Researcher: The target is uL23, a protein of the large ribosomal subunit, from Planctomycetota. The site of interest brings together helix, strand and loop residues, mixing hydrophobic and charged side chains. The binder is a nanobody, numbered sequentially along its chain rather than by an antibody scheme.

Target sequence: MRDPRQIVLRPLLNEKGELLKQRVRAYPFEVAVSATKIEIRNAIEQIFDNVKVVAVRTMMRKGKMRRLRYKTGRTRHWKRALVFLSPDSTIDM

Starting nanobody: QVQLVESGGALVQPGGSLRLSCAASGFTLKNAKLRWYRQAPGKEREWVAGMDSYLNLASYEDSVKGRFTISRDDARNTVYLQMNSLKPEDTAVYYCNVEDTGDYWGQGTQVTVSS

In silico complex, binder last:
């Protein structure tokens, strides 16, 4: 069983994340590219007390454009997860 | 030796505020799972708030959401619980809990909310 910290890497704290929490109670995270929806669900429920995950959606995202030695390049692709919680569960992001 | 020492409990009027502190010694809070529990007279101990130090995100029991805030100060190795808009039903002994490789508890601090 993998360490939850190796599966869930960071919260995605932005303006869109706040709207998703308010409208559909979806919590966005960056997760390990290799992580499955089951691993993400289990990791979230281990990390946070009193939280029940009802669904997970994952999507691959393009890397960011960056300047590298007088040239613009793209960083590695990464995996985003939307974690949907039961109505009685919340995470304060 | 690991120790957790709570402080800050007091008698306050409804609508008042308190900040509870939990000072840790013998280990660092940096990657621990931090929690506050409370136990009212004649009731079972109940979870109030938790914080994962790795993701730095908190969660709260429904009745305290928007009123209580868990936080930490890594420099002082201390966990806090800021309690606002206190109600009589918040009266309890509040316990700090810290989990890393072991599971550690403080002695508790009494909070009383009464007119």
């Amino acid at each position: 069983m993998r360490d939850p910290r190796q599966i869930v890497l960071r919260p995605l704290l932005n303006e869109k994340g706040e709207l998703l929490k308010q409208r559909v109670r979806a919590y966005p995270f960056e997760v390990a590219v290799s992580a499955t929806k089951i691993e993400i669900r289990n990791a979230i429920e281990q990390i946070f007390d009193n939280v029940k995950v009802v669904a997970v959606r994952t999507m691959m995202r393009k890397g960011k454009m960056r300047r590298l030695r007088y040239k613009t390049g793209r960083t590695r692709h990464w995996k985003r997860a939307l974690v949907f919680l039961s109505p009685d569960s919340t995470i304060d992001m | 030796q690991v120790q957790l020492v709570e402080s800050g409990g007091a008698l306050v009027q409804p609508g008042g505020s308190l900040r509870l502190s939990c000072a840790a010694s013998g280990f660092t809070l940096k990657n621990a799972k931090l929690r506050w529990y409370r136990q009212a007279p004649g009731k079972e101990r109940e979870w109030v708030a938790g914080m994962d130090s790795y993701l730095n995100l908190a969660s709260y029991e429904d009745s305290v959401k928007g009123r209580f805030t868990i936080s930490r100060d890594d420099a002082r190795n201390t966990v806090y619980l800021q309690m606002n808009s206190l109600k009589p039903e918040d009266t309890a002994v509040y316990y700090c809990n810290v989990e890393d490789t072991g599971d550690y508890w403080g002695q508790g601090t009494q909070v009383t909310v009464s007119s």

Modeller: All the structures and binding outcomes here come from a model, and none is measured. The starting design has no reliable predicted placement on the target. Each round is compared with the incumbent, the best design up to that point.

Researcher: The first round changes the binder's lysine 33 to isoleucine in CDR1 and tyrosine 54 to glutamine in CDR2. What happens?

Modeller: The pair is predicted to weaken binding. Neither design docks convincingly, so contacts offer no explanation, and the mutations cannot be judged separately. The starting design stays.

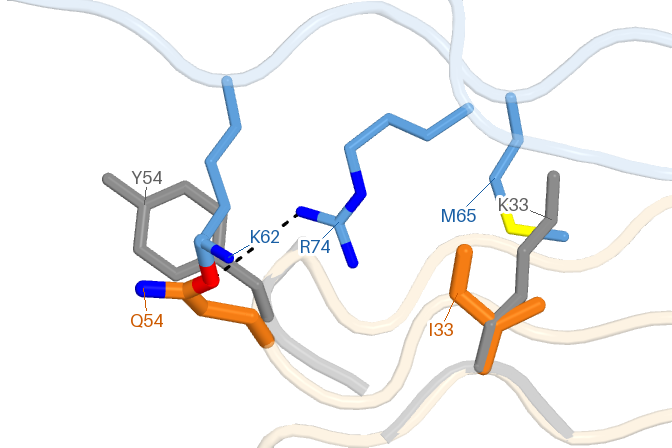
Lysine 33 to isoleucine and tyrosine 54 to glutamine near target Lys62, Met65 and Arg74, with the old binder laid onto the new pose, old side chains gray, new ones orange and target residues blue. The close-ups each come from a single predicted structure, whose polar contacts are dashed; some don't hold up in repeat predictions, and the text doesn't count them.

Researcher: What about leucine 57 to isoleucine, in CDR2?

Modeller: By the model, that variant is less likely to bind, and it is dropped. Isoleucine is similarly hydrophobic but branches closer to the backbone. With the placement still uncertain, no contact accounts for the loss.

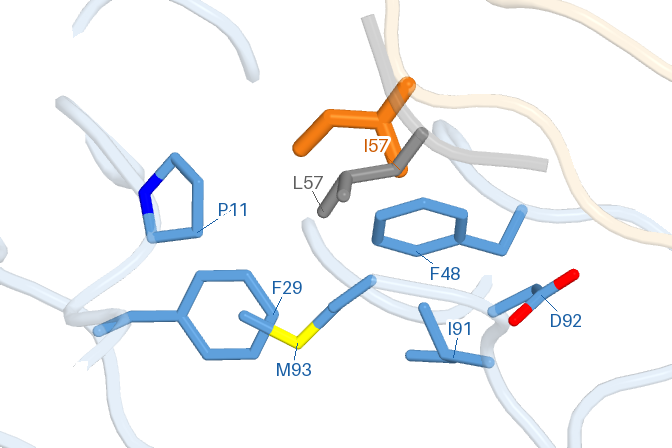
Leucine 57 to isoleucine, with target Pro11, Phe29, Phe48, Ile91, Asp92 and Met93.

Researcher: And threonine 101 to serine, in CDR3?

Modeller: Predicted binding is about the same. Removing the methyl group leaves the docking unresolved, and the incumbent stands.

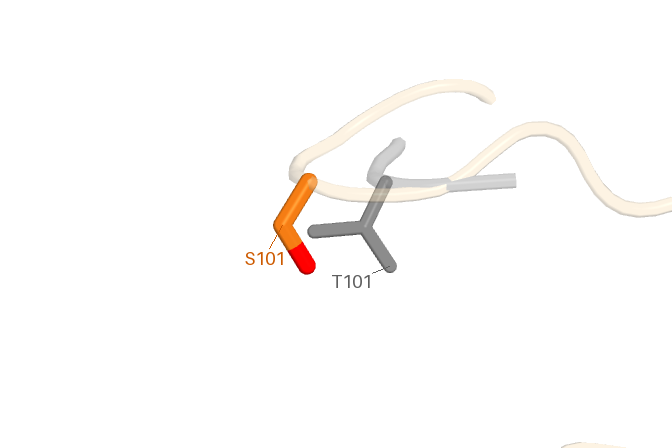
Threonine 101 to serine, with no target residue close enough to be drawn.

Researcher: Take asparagine 31 to serine in CDR1, together with serine 59 to glutamate in CDR2.

Modeller: This design is less likely to bind, by the model. It shortens one polar side chain and adds a negative charge, but there is no trustworthy interface to show which matters. Neither mutation is kept.

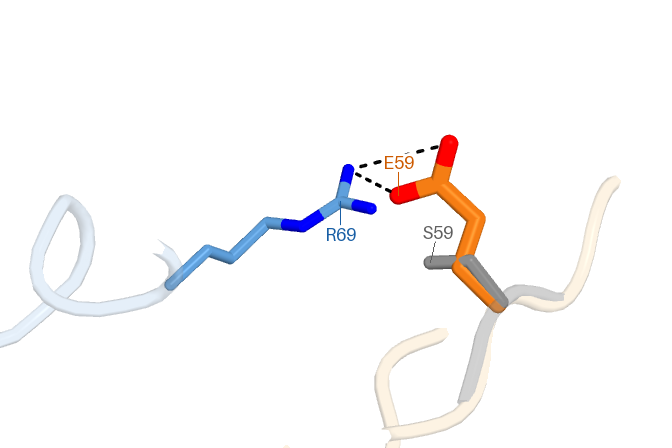
Serine 59 to glutamate near target Arg69, with the old binder laid onto the new pose.

Researcher: How does leucine 55 to phenylalanine fare, in CDR2?

Modeller: It is predicted to strengthen binding, and it becomes the incumbent. The nanobody now has a well-defined placement, with Phe55 lying against the target's Val8, Leu9, Arg10, Pro11, Ile47 and Phe48. That patch is largely nonpolar, and a broad, flat ring plausibly covers it better than leucine can.

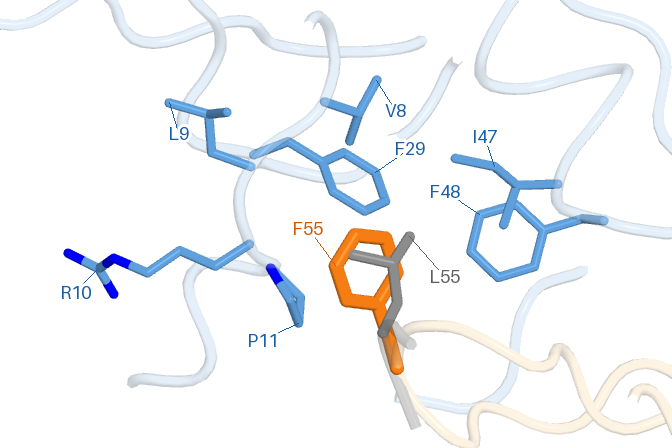
Leucine 55 to phenylalanine, with target Val8, Leu9, Arg10, Pro11, Phe29, Ile47 and Phe48.

Researcher: With Phe55 in place, what does serine 59 to asparagine do?

Modeller: The model makes this variant more likely to bind, so it is carried forward. Ser59 only grazes the target's Asp49 and Thr90, whereas Asn59 hydrogen-bonds to the backbone of Asp49. The longer side chain probably brings a polar group within reach of a partner that serine misses.

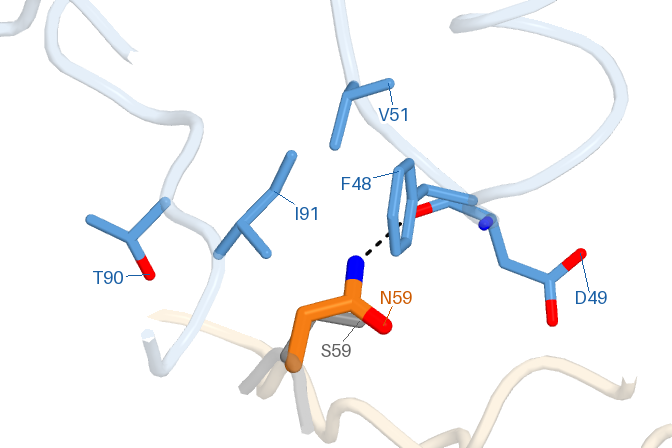
Serine 59 to asparagine, with target Phe48, Asp49, Val51, Thr90 and Ile91.

Researcher: At the same position, what about asparagine 59 to phenylalanine?

Modeller: Predicted binding weakens sharply, and Asn59 stays. The ring cannot make the hydrogen bond to the target's Asp49 backbone, and the docking becomes unreliable. Serine supports a defined complex without that bond, so the ring's bulk is probably part of the problem.

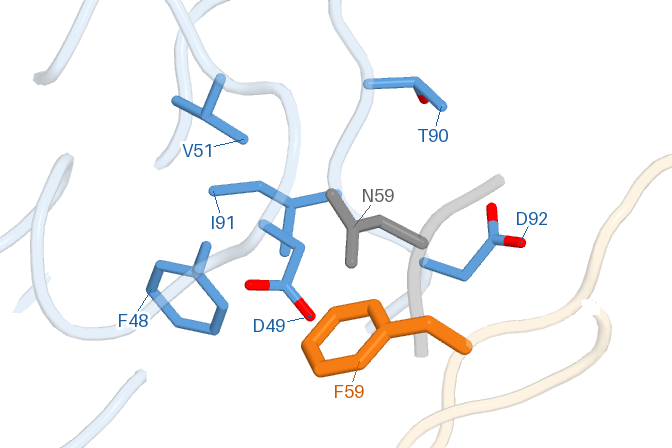
Asparagine 59 to phenylalanine, with target Phe48, Asp49, Val51, Thr90, Ile91 and Asp92.

Researcher: Next door, there is alanine 58 to asparagine.

Modeller: It is about as likely to bind as the incumbent, by the model, and is not adopted. Either residue forms a backbone-to-backbone hydrogen bond with the target's Asp92. That bond needs no side-chain atoms, which may explain the indifference.

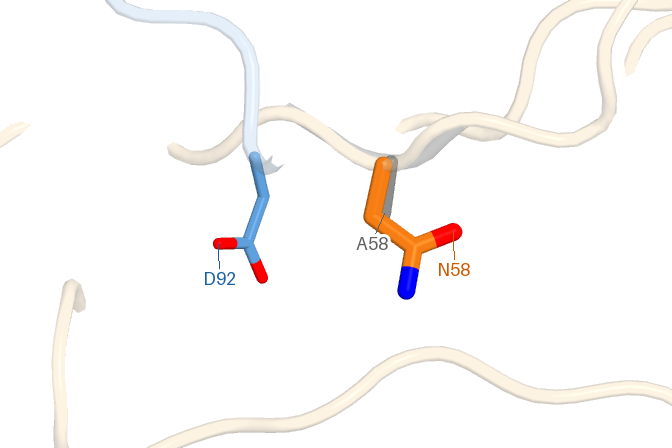
Alanine 58 to asparagine, with target Asp92.

Researcher: This round pairs aspartate 52 to alanine with tyrosine 54 to tryptophan, both in CDR2.

Modeller: Together they are predicted to strengthen binding, and both are kept. Asp52 rests against the target's Ile47 and Phe48, which Ala52 only brushes. Tyr54 contacts the target's Pro4, Arg5 and Ile47, and Trp54 retains Arg5 and Ile47. The binder's Asn31 also gains a hydrogen bond from its backbone to Arg5. Removing a charge beside hydrophobic residues could help, as could a wider ring against arginine, but this round cannot divide the credit.

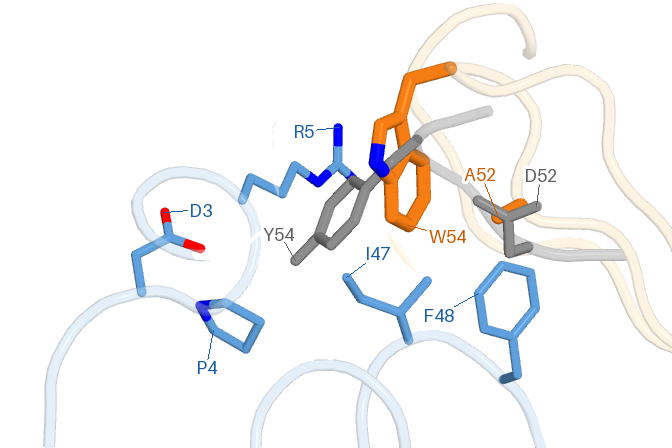
Tyrosine 54 to tryptophan and aspartate 52 to alanine, with target Asp3, Pro4, Arg5, Ile47 and Phe48.

Researcher: What comes of glycine 50 to tyrosine, in CDR2?

Modeller: The design is far less likely to bind, by the model, and is discarded. Gly50 makes only glancing contact with the target's Asp49, and with tyrosine the nanobody has no dependable placement. There may simply be no room for a ring.

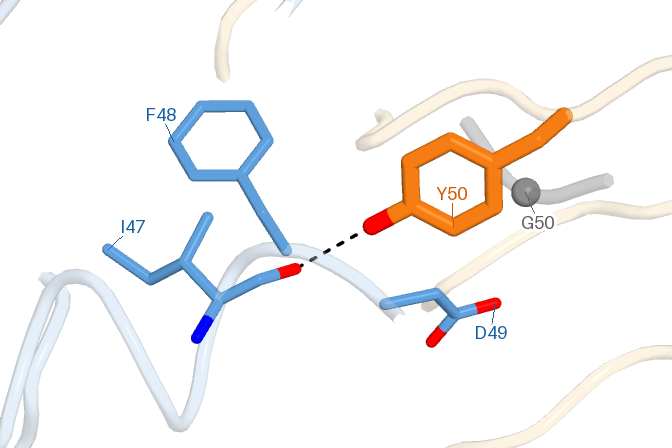
Glycine 50 to tyrosine, with target Ile47, Phe48 and Asp49.

Researcher: And glycine 50 to glutamate, along with alanine 32 to threonine in CDR1?

Modeller: A large loss of binding is predicted, so the incumbent remains. Ala32 lightly touches the target's Arg5, as Gly50 does Asp49, and the variant no longer docks convincingly. Glutamate would bring bulk and a like charge toward Asp49. That fits the crowding suggested by tyrosine, although Thr32 may contribute too.

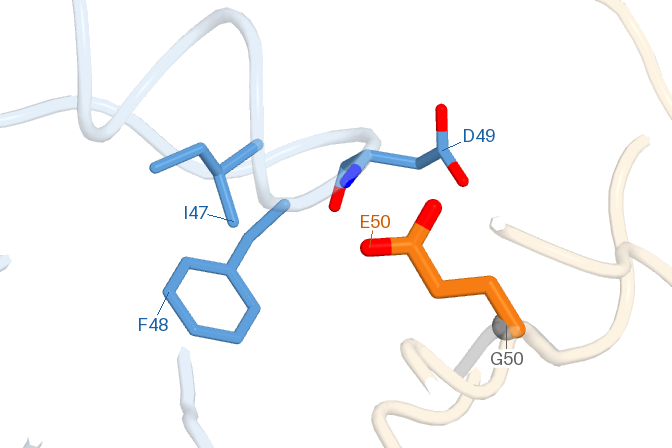
Glycine 50 to glutamate near target Ile47, Phe48 and Asp49, with the variant laid onto the earlier design's pose.

Researcher: What does tryptophan 54 to phenylalanine do?

Modeller: It is predicted to weaken binding, and Trp54 stays. Phe54 still meets the target's Arg5 but loses Ile47. The binder's Ala52 settles against target Phe48, yet hydrogen bonds disappear between the binder's Asn31 backbone and Arg5, and between its Lys33 and the Ile47 backbone. The larger ring seems to span Arg5 and Ile47 while holding CDR1 in position.

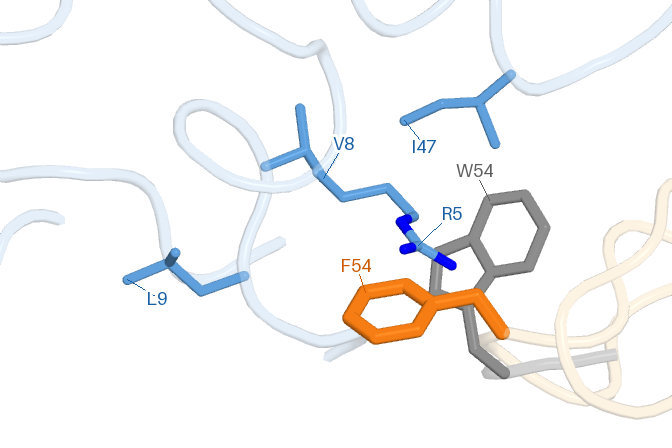
Tryptophan 54 to phenylalanine, with target Arg5, Val8, Leu9 and Ile47.

Researcher: Now consider asparagine 31 to aspartate in CDR1 and serine 53 to methionine in CDR2.

Modeller: By the model, this design is more likely to bind, and it takes over as incumbent. The contacts do not explain why. Asp31 keeps the same backbone hydrogen bond to the target's Arg5, and neither Ser53 nor Met53 touches the target consistently. A negative charge near arginine might help, but neither mutation is tested alone.

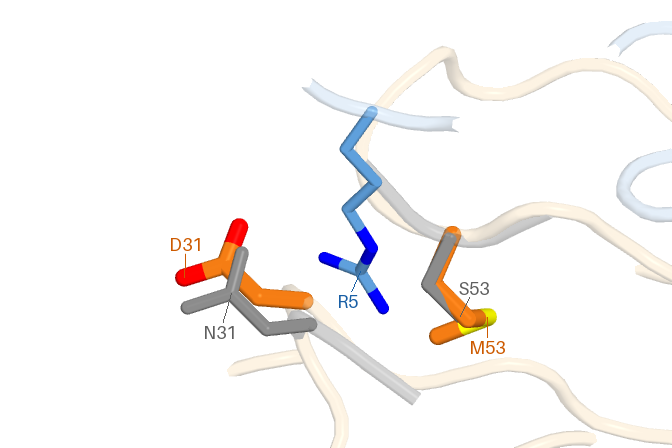
Asparagine 31 to aspartate and serine 53 to methionine, with target Arg5.

Researcher: How about lysine 33 to arginine?

Modeller: That mutation is predicted to weaken binding and is left out. Lys33 forms a salt bridge with the target's Asp49 and a hydrogen bond to the Ile47 backbone. Arg33 keeps both, adds a bond to the target's Gln46 backbone and leans on Ile47. The contacts therefore do not explain the loss, and extra ones need not mean a better design.

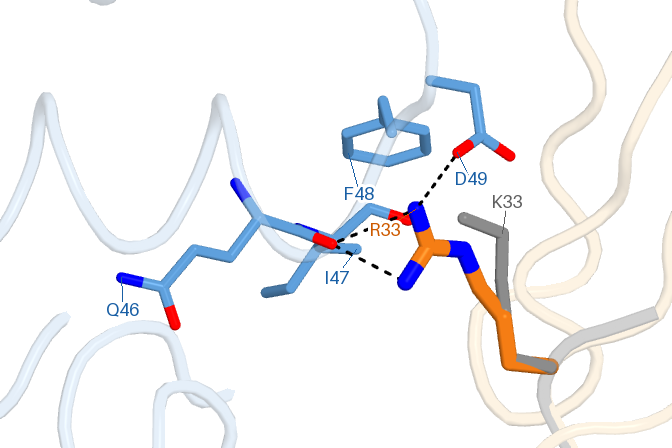
Lysine 33 to arginine, with target Gln46, Ile47, Phe48 and Asp49.

Researcher: And phenylalanine 55 to proline?

Modeller: The model rates it much less likely to bind, so Phe55 is retained. In the incumbent, that ring covers the target's Val8, Leu9, Arg10, Pro11 and Ile47, while proline reaches only Pro11 and Phe48. Nearby, the binder's Lys33 shifts its hydrogen bond from the Ile47 backbone to that of Gln46, its Ala52 meets Phe48 and its Trp54 meets Val8. These adjustments apparently cannot replace the aromatic ring, and proline may also constrain the loop.

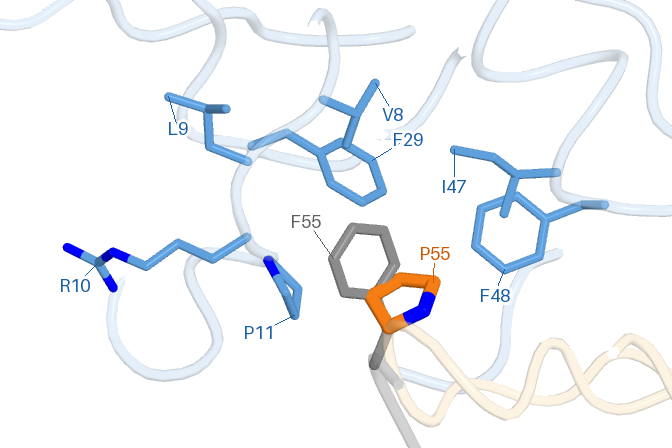
Phenylalanine 55 to proline, with target Val8, Leu9, Arg10, Pro11, Phe29, Ile47 and Phe48.

Researcher: What about phenylalanine 55 to tryptophan, with leucine 57 to arginine?

Modeller: The combination is predicted to weaken binding greatly, and it is dropped. Trp55 keeps the contacts of Phe55, adds the target's Phe29 and Phe48, and hydrogen-bonds to its Leu9 backbone. The binder's Asn59 and Tyr60 also gain contact with target Phe48 and Asp92, respectively. However, Leu57 nestles among the target's Pro11, Phe29, Phe48, Ile91 and Met93, and Arg57 retains only Phe48 and Met93. A charge in that hydrophobic hollow is a plausible cause, though tryptophan cannot be cleared.

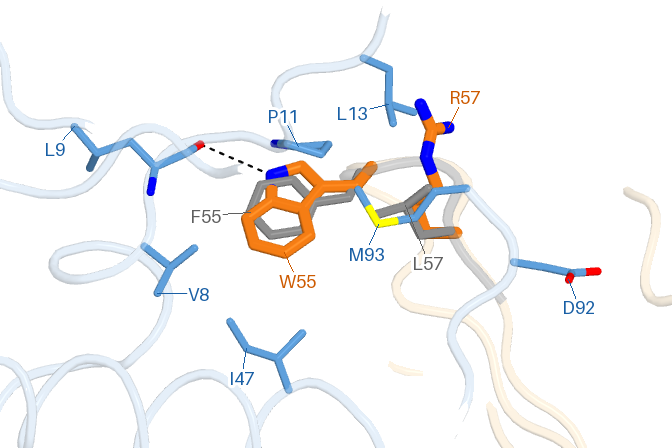
Phenylalanine 55 to tryptophan and leucine 57 to arginine, with target Val8, Leu9, Pro11, Leu13, Ile47, Asp92 and Met93.

Researcher: Which design comes out best overall?

Modeller: The one carrying Asp31, Ala52, Met53, Trp54, Phe55 and Asn59. By the model, it is far more likely to bind than the starting design, and its interface is predicted with confidence.

Final nanobody: QVQLVESGGALVQPGGSLRLSCAASGFTLKDAKLRWYRQAPGKEREWVAGMAMWFNLANYEDSVKGRFTISRDDARNTVYLQMNSLKPEDTAVYYCNVEDTGDYWGQGTQVTVSS

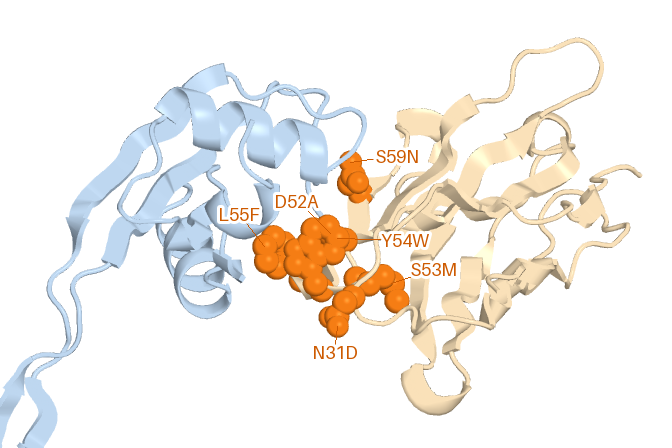
The whole final complex, with the target pale blue, the binder pale orange and side chains that differ from the start as orange spheres.

Researcher: So what does this target want from a binder?

Modeller: The predictions favor a hydrophobic center supplied by CDR2. That means phenylalanine at 55 on the target's stretch from Val8 to Pro11, leucine at 57 in the hollow around Phe29 and Phe48, and tryptophan at 54 across Arg5 and Ile47.

Polar contacts surround that center, especially at the target's Asp49. The binder's Lys33 and Arg35 form salt bridges with it, framework Trp47 hydrogen-bonds to it, and Asn59 bonds to its backbone. The backbones of binder positions 31 and 58 engage target Arg5 and Asp92, and framework Lys65 bonds to target Thr90. The binder's Asp62 sits near the like-charged target Asp88, a possible liability that remains untested.

The predictions argue against replacing Gly50 with a bulky residue, and against phenylalanine at 59 or 54, proline at 55, isoleucine at 57, arginine at 33, and Trp55 combined with Arg57.